# Replacements in a nanobody modelled against a DUF6398 domain

A phenylalanine set among alanines marks the helical site examined here, on a DUF6398 domain-containing protein from Pseudomonadota. The binder is a 115-residue nanobody. Every complex is a computer model, and every binding outcome is predicted from such models rather than measured.

Target sequence: MPQRIPKAMAEKFAAITTLTDAFCDEKLNDEYREMIHQVVGALARKRPSPLLRGTEKVWAAGAVHAVGRINFLDDPSHVNTD

Starting nanobody: QVQLQESGGGLVQAGGSLRLSCAVSGITFSKATMYWYRQAPGKQRELVAIIYRYGWIFYADSAKGRFTISRDNTKNTVYLQMDNLKPEDTAVYYCNARAGLDQYWGQGTQVTVSS

Numbering is sequential along each chain, not by an antibody scheme. Replacements are always in the nanobody. Each mutant is built on and compared with the working design, the best so far, which is initially the starting nanobody.

Mutant 1. Tyr52Leu + Phe58Arg alters CDR2, where Tyr52 rests on target Phe13 and Ala14, and Phe58 on target Lys7 and Ala10. Following these replacements, predicted binding is reduced, and neither is kept. No reliable pose emerges. Arginine may be unwelcome beside the target's positive Lys7, although both aromatic rings are lost together.

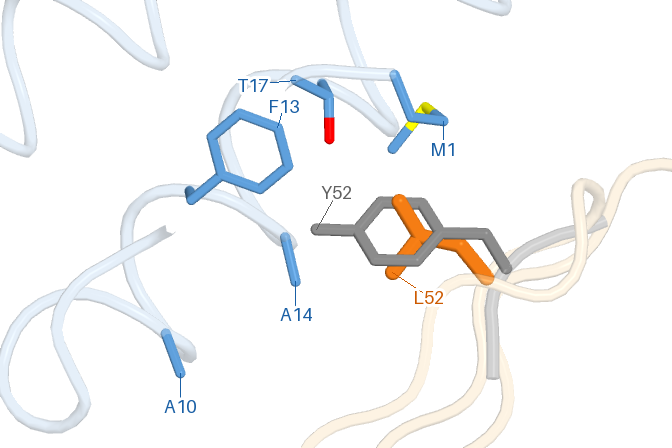
Tyr52Leu near target Phe13 and Ala14, with the old side chain gray, the new one orange and target residues blue. Each close-up shows one of several predicted models, with close polar atoms joined by dashes; the text follows the consensus of the predictions, so the two can differ.

Mutant 2. Ile50Ser + Tyr52Phe changes the CDR2 residues that cover target Ala10, Phe13 and Ala14. The predicted verdict is unfavorable, and the starting design stays. Again the model cannot place the binder with confidence. Small, polar serine probably covers the alanines poorly, though the missing tyrosine hydroxyl may also matter.

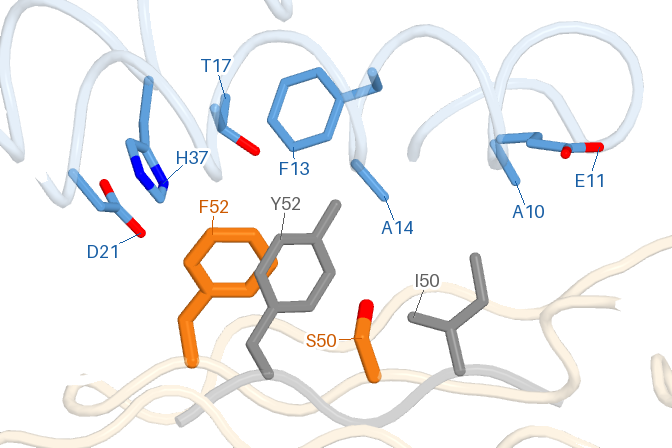
Ile50Ser + Tyr52Phe near target Ala10, Phe13 and Ala14.

Mutant 3. Tyr35Trp + Tyr52Leu replaces a CDR1 tyrosine on target Ala14 and the CDR2 tyrosine on target Phe13 and Ala14. The pair raises predicted affinity greatly and is carried into the working design. Trp35 spreads across target Glu11, Ala14 and Ala15, while Leu52 retains only Ala14. The alanines' short side chains plausibly leave room for a broad indole ring. Leu52 also appeared in mutant 1, so its value may depend on its companions.

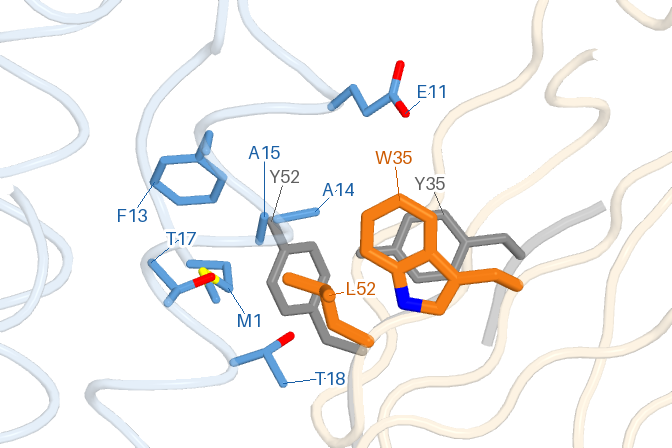
Tyr35Trp + Tyr52Leu near target Glu11, Phe13, Ala14 and Ala15.

Mutant 4. In Thr33Ile + Gly100Ser, the original CDR1 threonine packs against and hydrogen-bonds to target Thr18, while the CDR3 glycine grazes target Thr18, Leu19 and Ala22. The modelled variant is a much weaker binder and is dropped. Its pose is uncertain. Isoleucine lacks the hydroxyl for that bond, and serine may constrain the loop.

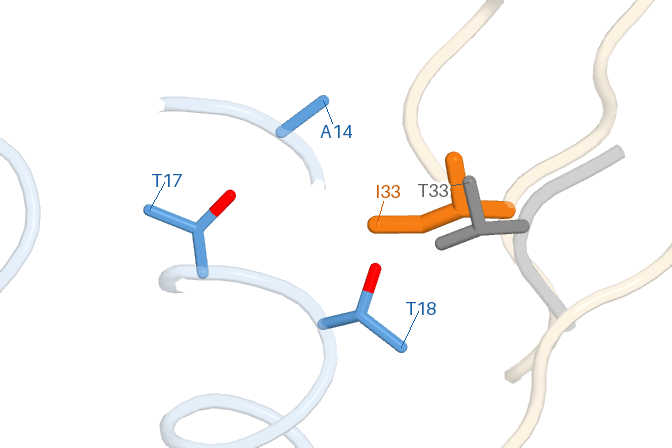
Thr33Ile near target Ala14, Thr17 and Thr18.

Mutant 5. Trp35Val + Phe58Met removes the rings lying on target Glu11, Ala14 and Ala15 and on target Lys7 and Ala10, respectively. Computed binding is reduced, so the working design stands. Val35 makes no lasting contact, and Met58 keeps only Ala10. Valine is probably too short to reach the helix.

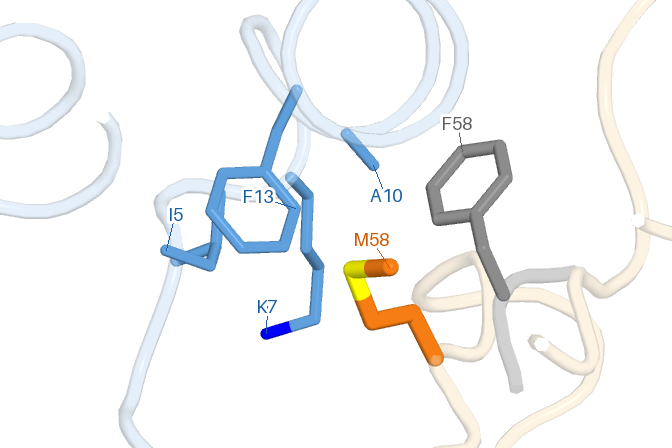
Phe58Met near target Ile5, Lys7, Ala10 and Phe13.

Mutant 6. Leu52Ile + Arg98Val changes the leucine on target Ala14 and a CDR3 arginine that skims target Ala15 and Thr18. The prediction is strongly unfavorable, and both are discarded. Ile52 contacts target Met1 instead of Ala14, and Val98 meets Thr18. Branching close to the backbone may keep isoleucine from settling where leucine does.

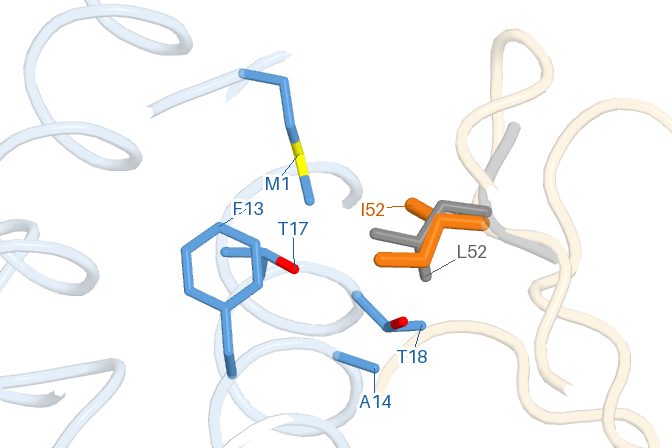
Leu52Ile near target Met1, Phe13 and Ala14.

Mutant 7. Lys31Arg + Phe58Ile involves a CDR1 lysine against target Asp25 and the ring on target Lys7 and Ala10. The changes lower expected affinity and are not retained. Arg31 forms a salt bridge with Asp25, but Ile58 touches only Ala10. The charge pair apparently fails to offset the lost aromatic surface.

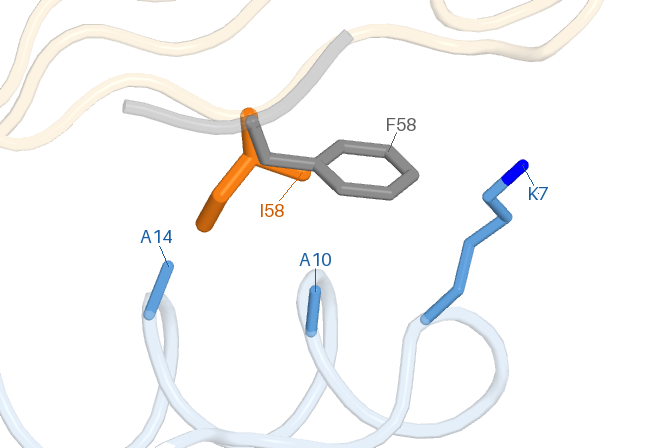
Phe58Ile near target Lys7, Ala10 and Ala14.

Mutant 8. Thr33Gln + Phe58Ile replaces the hydrogen-bond partner of target Thr18 and, again, the ring on target Lys7 and Ala10. In the model this variant binds far more weakly, and it is set aside. No dependable pose is found. Ile58 did less harm in mutant 7, which suggests that glutamine, though polar, is too long to substitute for threonine.

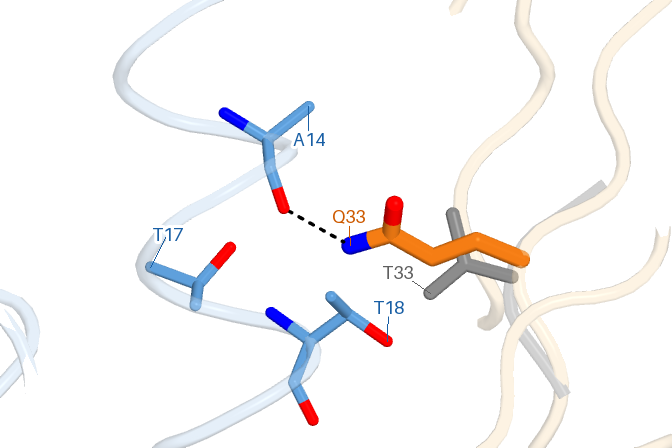
Thr33Gln near target Ala14, Thr17 and Thr18.

Mutant 9. In Tyr54Met + Arg98Thr, the original CDR2 tyrosine hydrogen-bonds to target Arg33 and lies against Arg33 and His37, while the arginine only brushes target Ala15 and Thr18. Predicted binding is essentially unaltered, and the working design stays. Met54 has no stable contact, and Thr98 meets Thr18. The tyrosine's interactions seem dispensable, unless gains such as a new salt bridge from binder Lys31 to target Asp25 compensate.

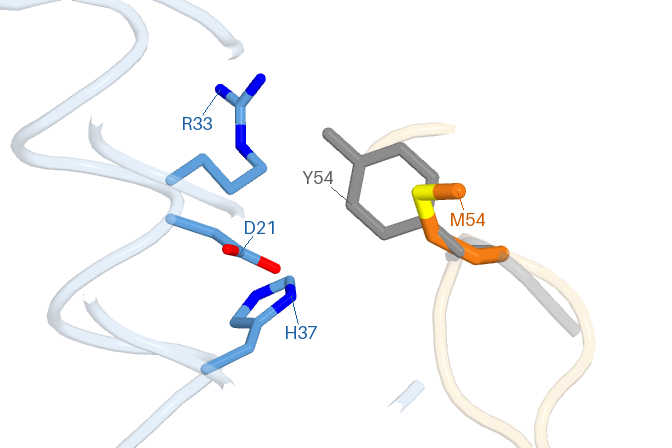
Tyr54Met near target Asp21, Arg33 and His37.

Mutant 10. Tyr54Gln + Trp56Asp replaces that same tyrosine and a CDR2 tryptophan covering target Met1, Ile5, Ala10 and Phe13. The computed verdict is favorable, and both enter the working design. Gln54 only grazes target Arg33 and His37, and Asp56 sits against target Pro2. Binder Phe58 exchanges target Lys7 for Ile5 and Phe13, and binder Arg53 gains a salt bridge to target Asp21. Removing the tryptophan may free the hydrophobic patch for Phe58.

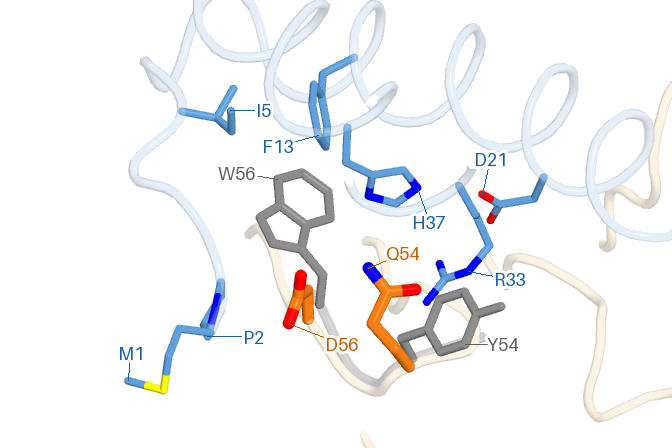
Tyr54Gln + Trp56Asp near target Pro2, Ile5, Phe13, Arg33 and His37.

Mutant 11. Tyr59Phe + Gly100Asn alters a CDR2 tyrosine at the edge of target Lys7 and the glycine skirting target Thr18, Leu19 and Ala22. The pair lowers predicted affinity and is dropped. Phe59 remains marginal, while Asn100 reaches Ala22. The contacts do not explain the decline; the loop may need glycine's flexibility.

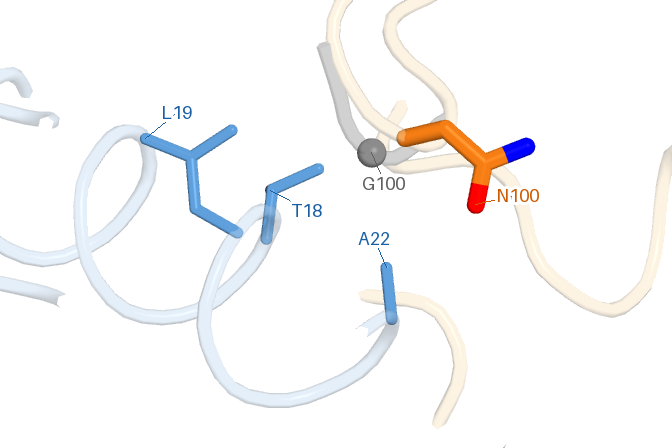
Gly100Asn near target Thr18, Leu19 and Ala22.

Mutant 12. Phe58Tyr + Tyr59Asp changes the ring now on target Ile5, Ala10 and Phe13, and its neighbor beside target Lys7. The modelled variant is a much stronger binder and becomes the working design. Tyr58 preserves the packing and hydrogen-bonds to the backbone of target Gln3. The backbone of Asp59 hydrogen-bonds to Lys7, which loses its salt bridge with binder Asp61. Together the new bonds probably secure the target's N-terminal stretch.

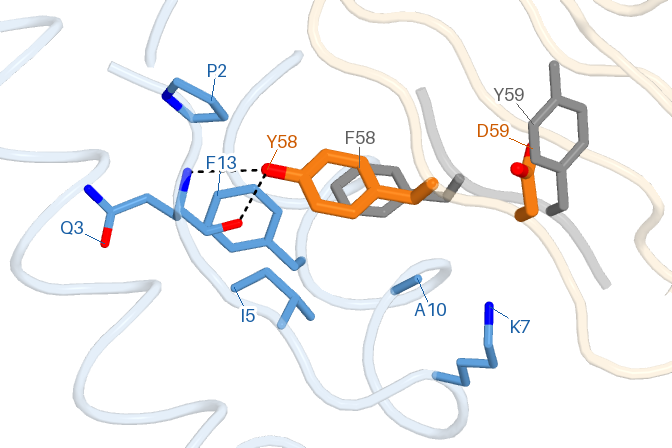
Phe58Tyr + Tyr59Asp near target Gln3, Ile5, Lys7, Ala10 and Phe13.

Mutant 13. Tyr58His + Leu101Gln replaces the tyrosine bonded to target Gln3 and a CDR3 leucine against target Leu19 and Lys57. Following these replacements, expected binding is reduced, and neither is kept. His58 loses target Gln3 and Phe13, and Gln101 loses Lys57. Both more polar side chains likely bury less hydrophobic surface.

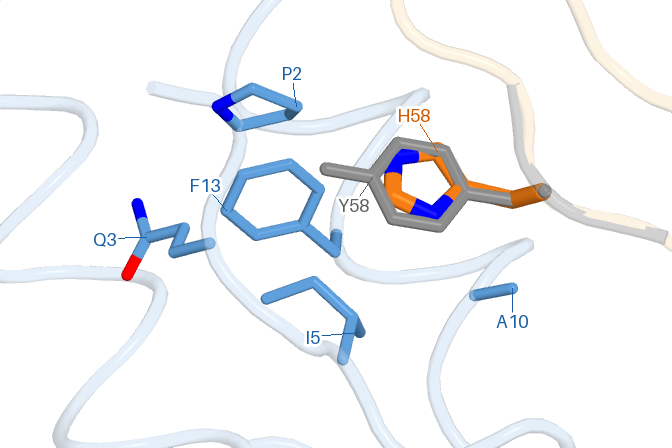
Tyr58His near target Gln3, Ile5, Ala10 and Phe13.

Mutant 14. Leu52Asn + Ala99Leu concerns the leucine on target Ala14 and a CDR3 alanine hardly touching target Thr18. The predicted verdict is unfavorable, so the working design stands. Asn52 leaves Ala14 and merely grazes target His37, Leu99 adds no firm contact, and binder Tyr58 loses its bond to target Gln3. An amide probably suits this nonpolar spot poorly.

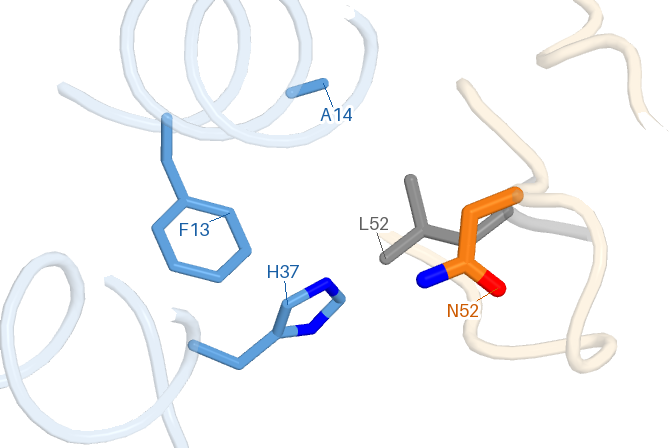
Leu52Asn near target Phe13, Ala14 and His37.

Mutant 15. Asp59Ser + Gly100Tyr changes the aspartate whose backbone bonds to target Lys7 and the glycine near target Thr18, Leu19 and Ala22. The pair lowers computed affinity and is discarded. Tyr100 lies against Leu19 and Ala22, but Ser59 loses the bond, and Lys7 pairs with binder Asp61 again. The added packing seemingly cannot offset the lost bond or a stiffer loop.

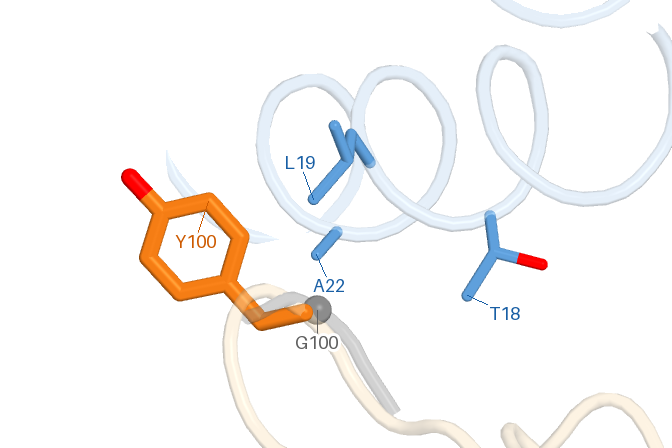
Gly100Tyr near target Thr18, Leu19 and Ala22.

Mutant 16. Ile50Val + Tyr58Trp alters the isoleucine on target Ala10 and Ala14 and the tyrosine linking target Gln3 with the Phe13 patch. The modelled variant binds much more weakly and is not retained. Trp58 still covers the patch but bonds to the backbone of target Ile5 instead, while Val50 scarcely reaches Ala14. A gap over the alanines, or displacement by the larger ring, could be responsible.

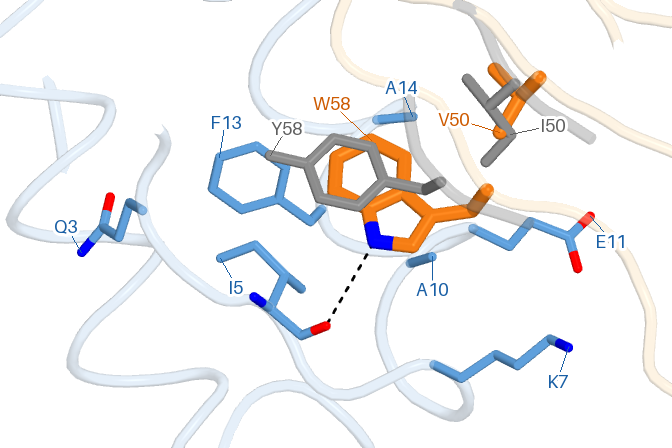
Ile50Val + Tyr58Trp near target Gln3, Ile5, Ala10, Phe13 and Ala14.

Mutant 17. Tyr58Phe + Ala99Val removes the hydroxyl bonded to target Gln3 and enlarges the alanine bordering target Thr18. Predicted binding is reduced, and the working design stays. Phe58 keeps target Ile5, Ala10 and Phe13 without the hydrogen bond, and Val99 remains peripheral. This suggests that the hydroxyl matters, although valine could also disturb CDR3.

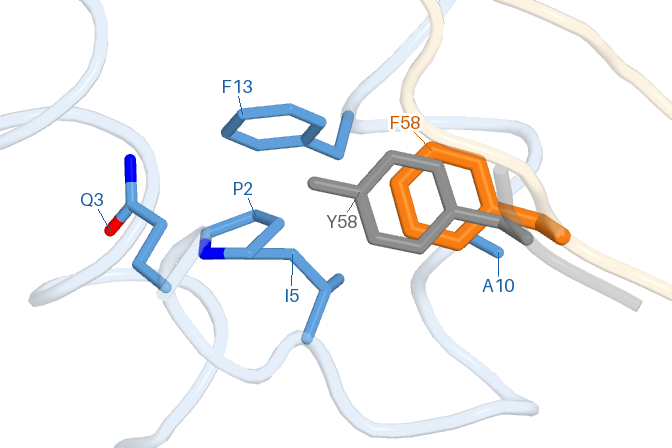
Tyr58Phe near target Gln3, Ile5, Ala10 and Phe13.

Mutant 18. Ile50Pro + Leu52Phe replaces the aliphatic residues over target Ala10 and Ala14. The computed verdict is strongly unfavorable, and both are dropped. Phe52 reaches target Phe13 and Ala14, but Pro50 makes no persistent contact. The salt bridges from binder Lys31 to target Asp25 and from binder Arg53 to target Asp21 disappear. Proline may distort the strand leading into CDR2.

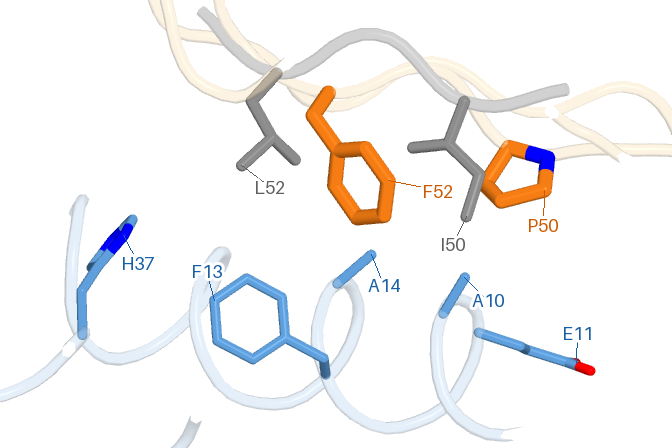
Ile50Pro + Leu52Phe near target Ala10, Phe13 and Ala14.

The best design overall is mutant 12, which carries Tyr35Trp + Tyr52Leu + Tyr54Gln + Trp56Asp + Phe58Tyr + Tyr59Asp. Its interface is modelled with confidence, and it is predicted to bind far better than the starting nanobody.

Final sequence: QVQLQESGGGLVQAGGSLRLSCAVSGITFSKATMWWYRQAPGKQRELVAIILRQGDIYDADSAKGRFTISRDNTKNTVYLQMDNLKPEDTAVYYCNARAGLDQYWGQGTQVTVSS

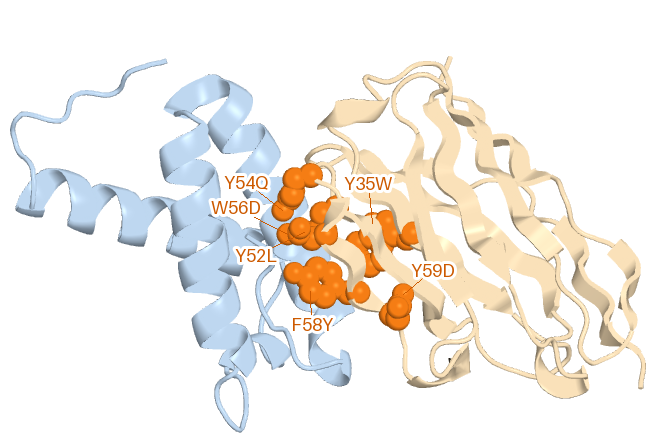
The final complex, with the target pale blue, the binder pale orange and side chains that differ from the start as orange spheres.

Because replacements come in pairs, preferences at single positions are inferences. The predictions favor close nonpolar cover of the target's alanine-rich helix, with a broad tryptophan at binder position 35, isoleucine at 50 and leucine at 52. At 58 they favor tyrosine, whose ring covers target Ile5, Ala10 and Phe13 while its hydroxyl reaches the Gln3 backbone, with a smaller residue such as aspartate replacing tryptophan at 56.

Around this core, the favored binder keeps hydrogen bonds from Thr33 to target Thr18, Tyr37 to target Glu11 and the Asp59 backbone to target Lys7. Its positive Lys31 and Arg53 face target Asp21 and Asp25, and Leu101 lies on target Leu19 and Lys57, while positions 54 and 98 seem less demanding. The predictions argue against shrinking 35 or 50, putting proline at 50, removing the ring or hydroxyl at 58, replacing Thr33, and adding a side chain at Gly100.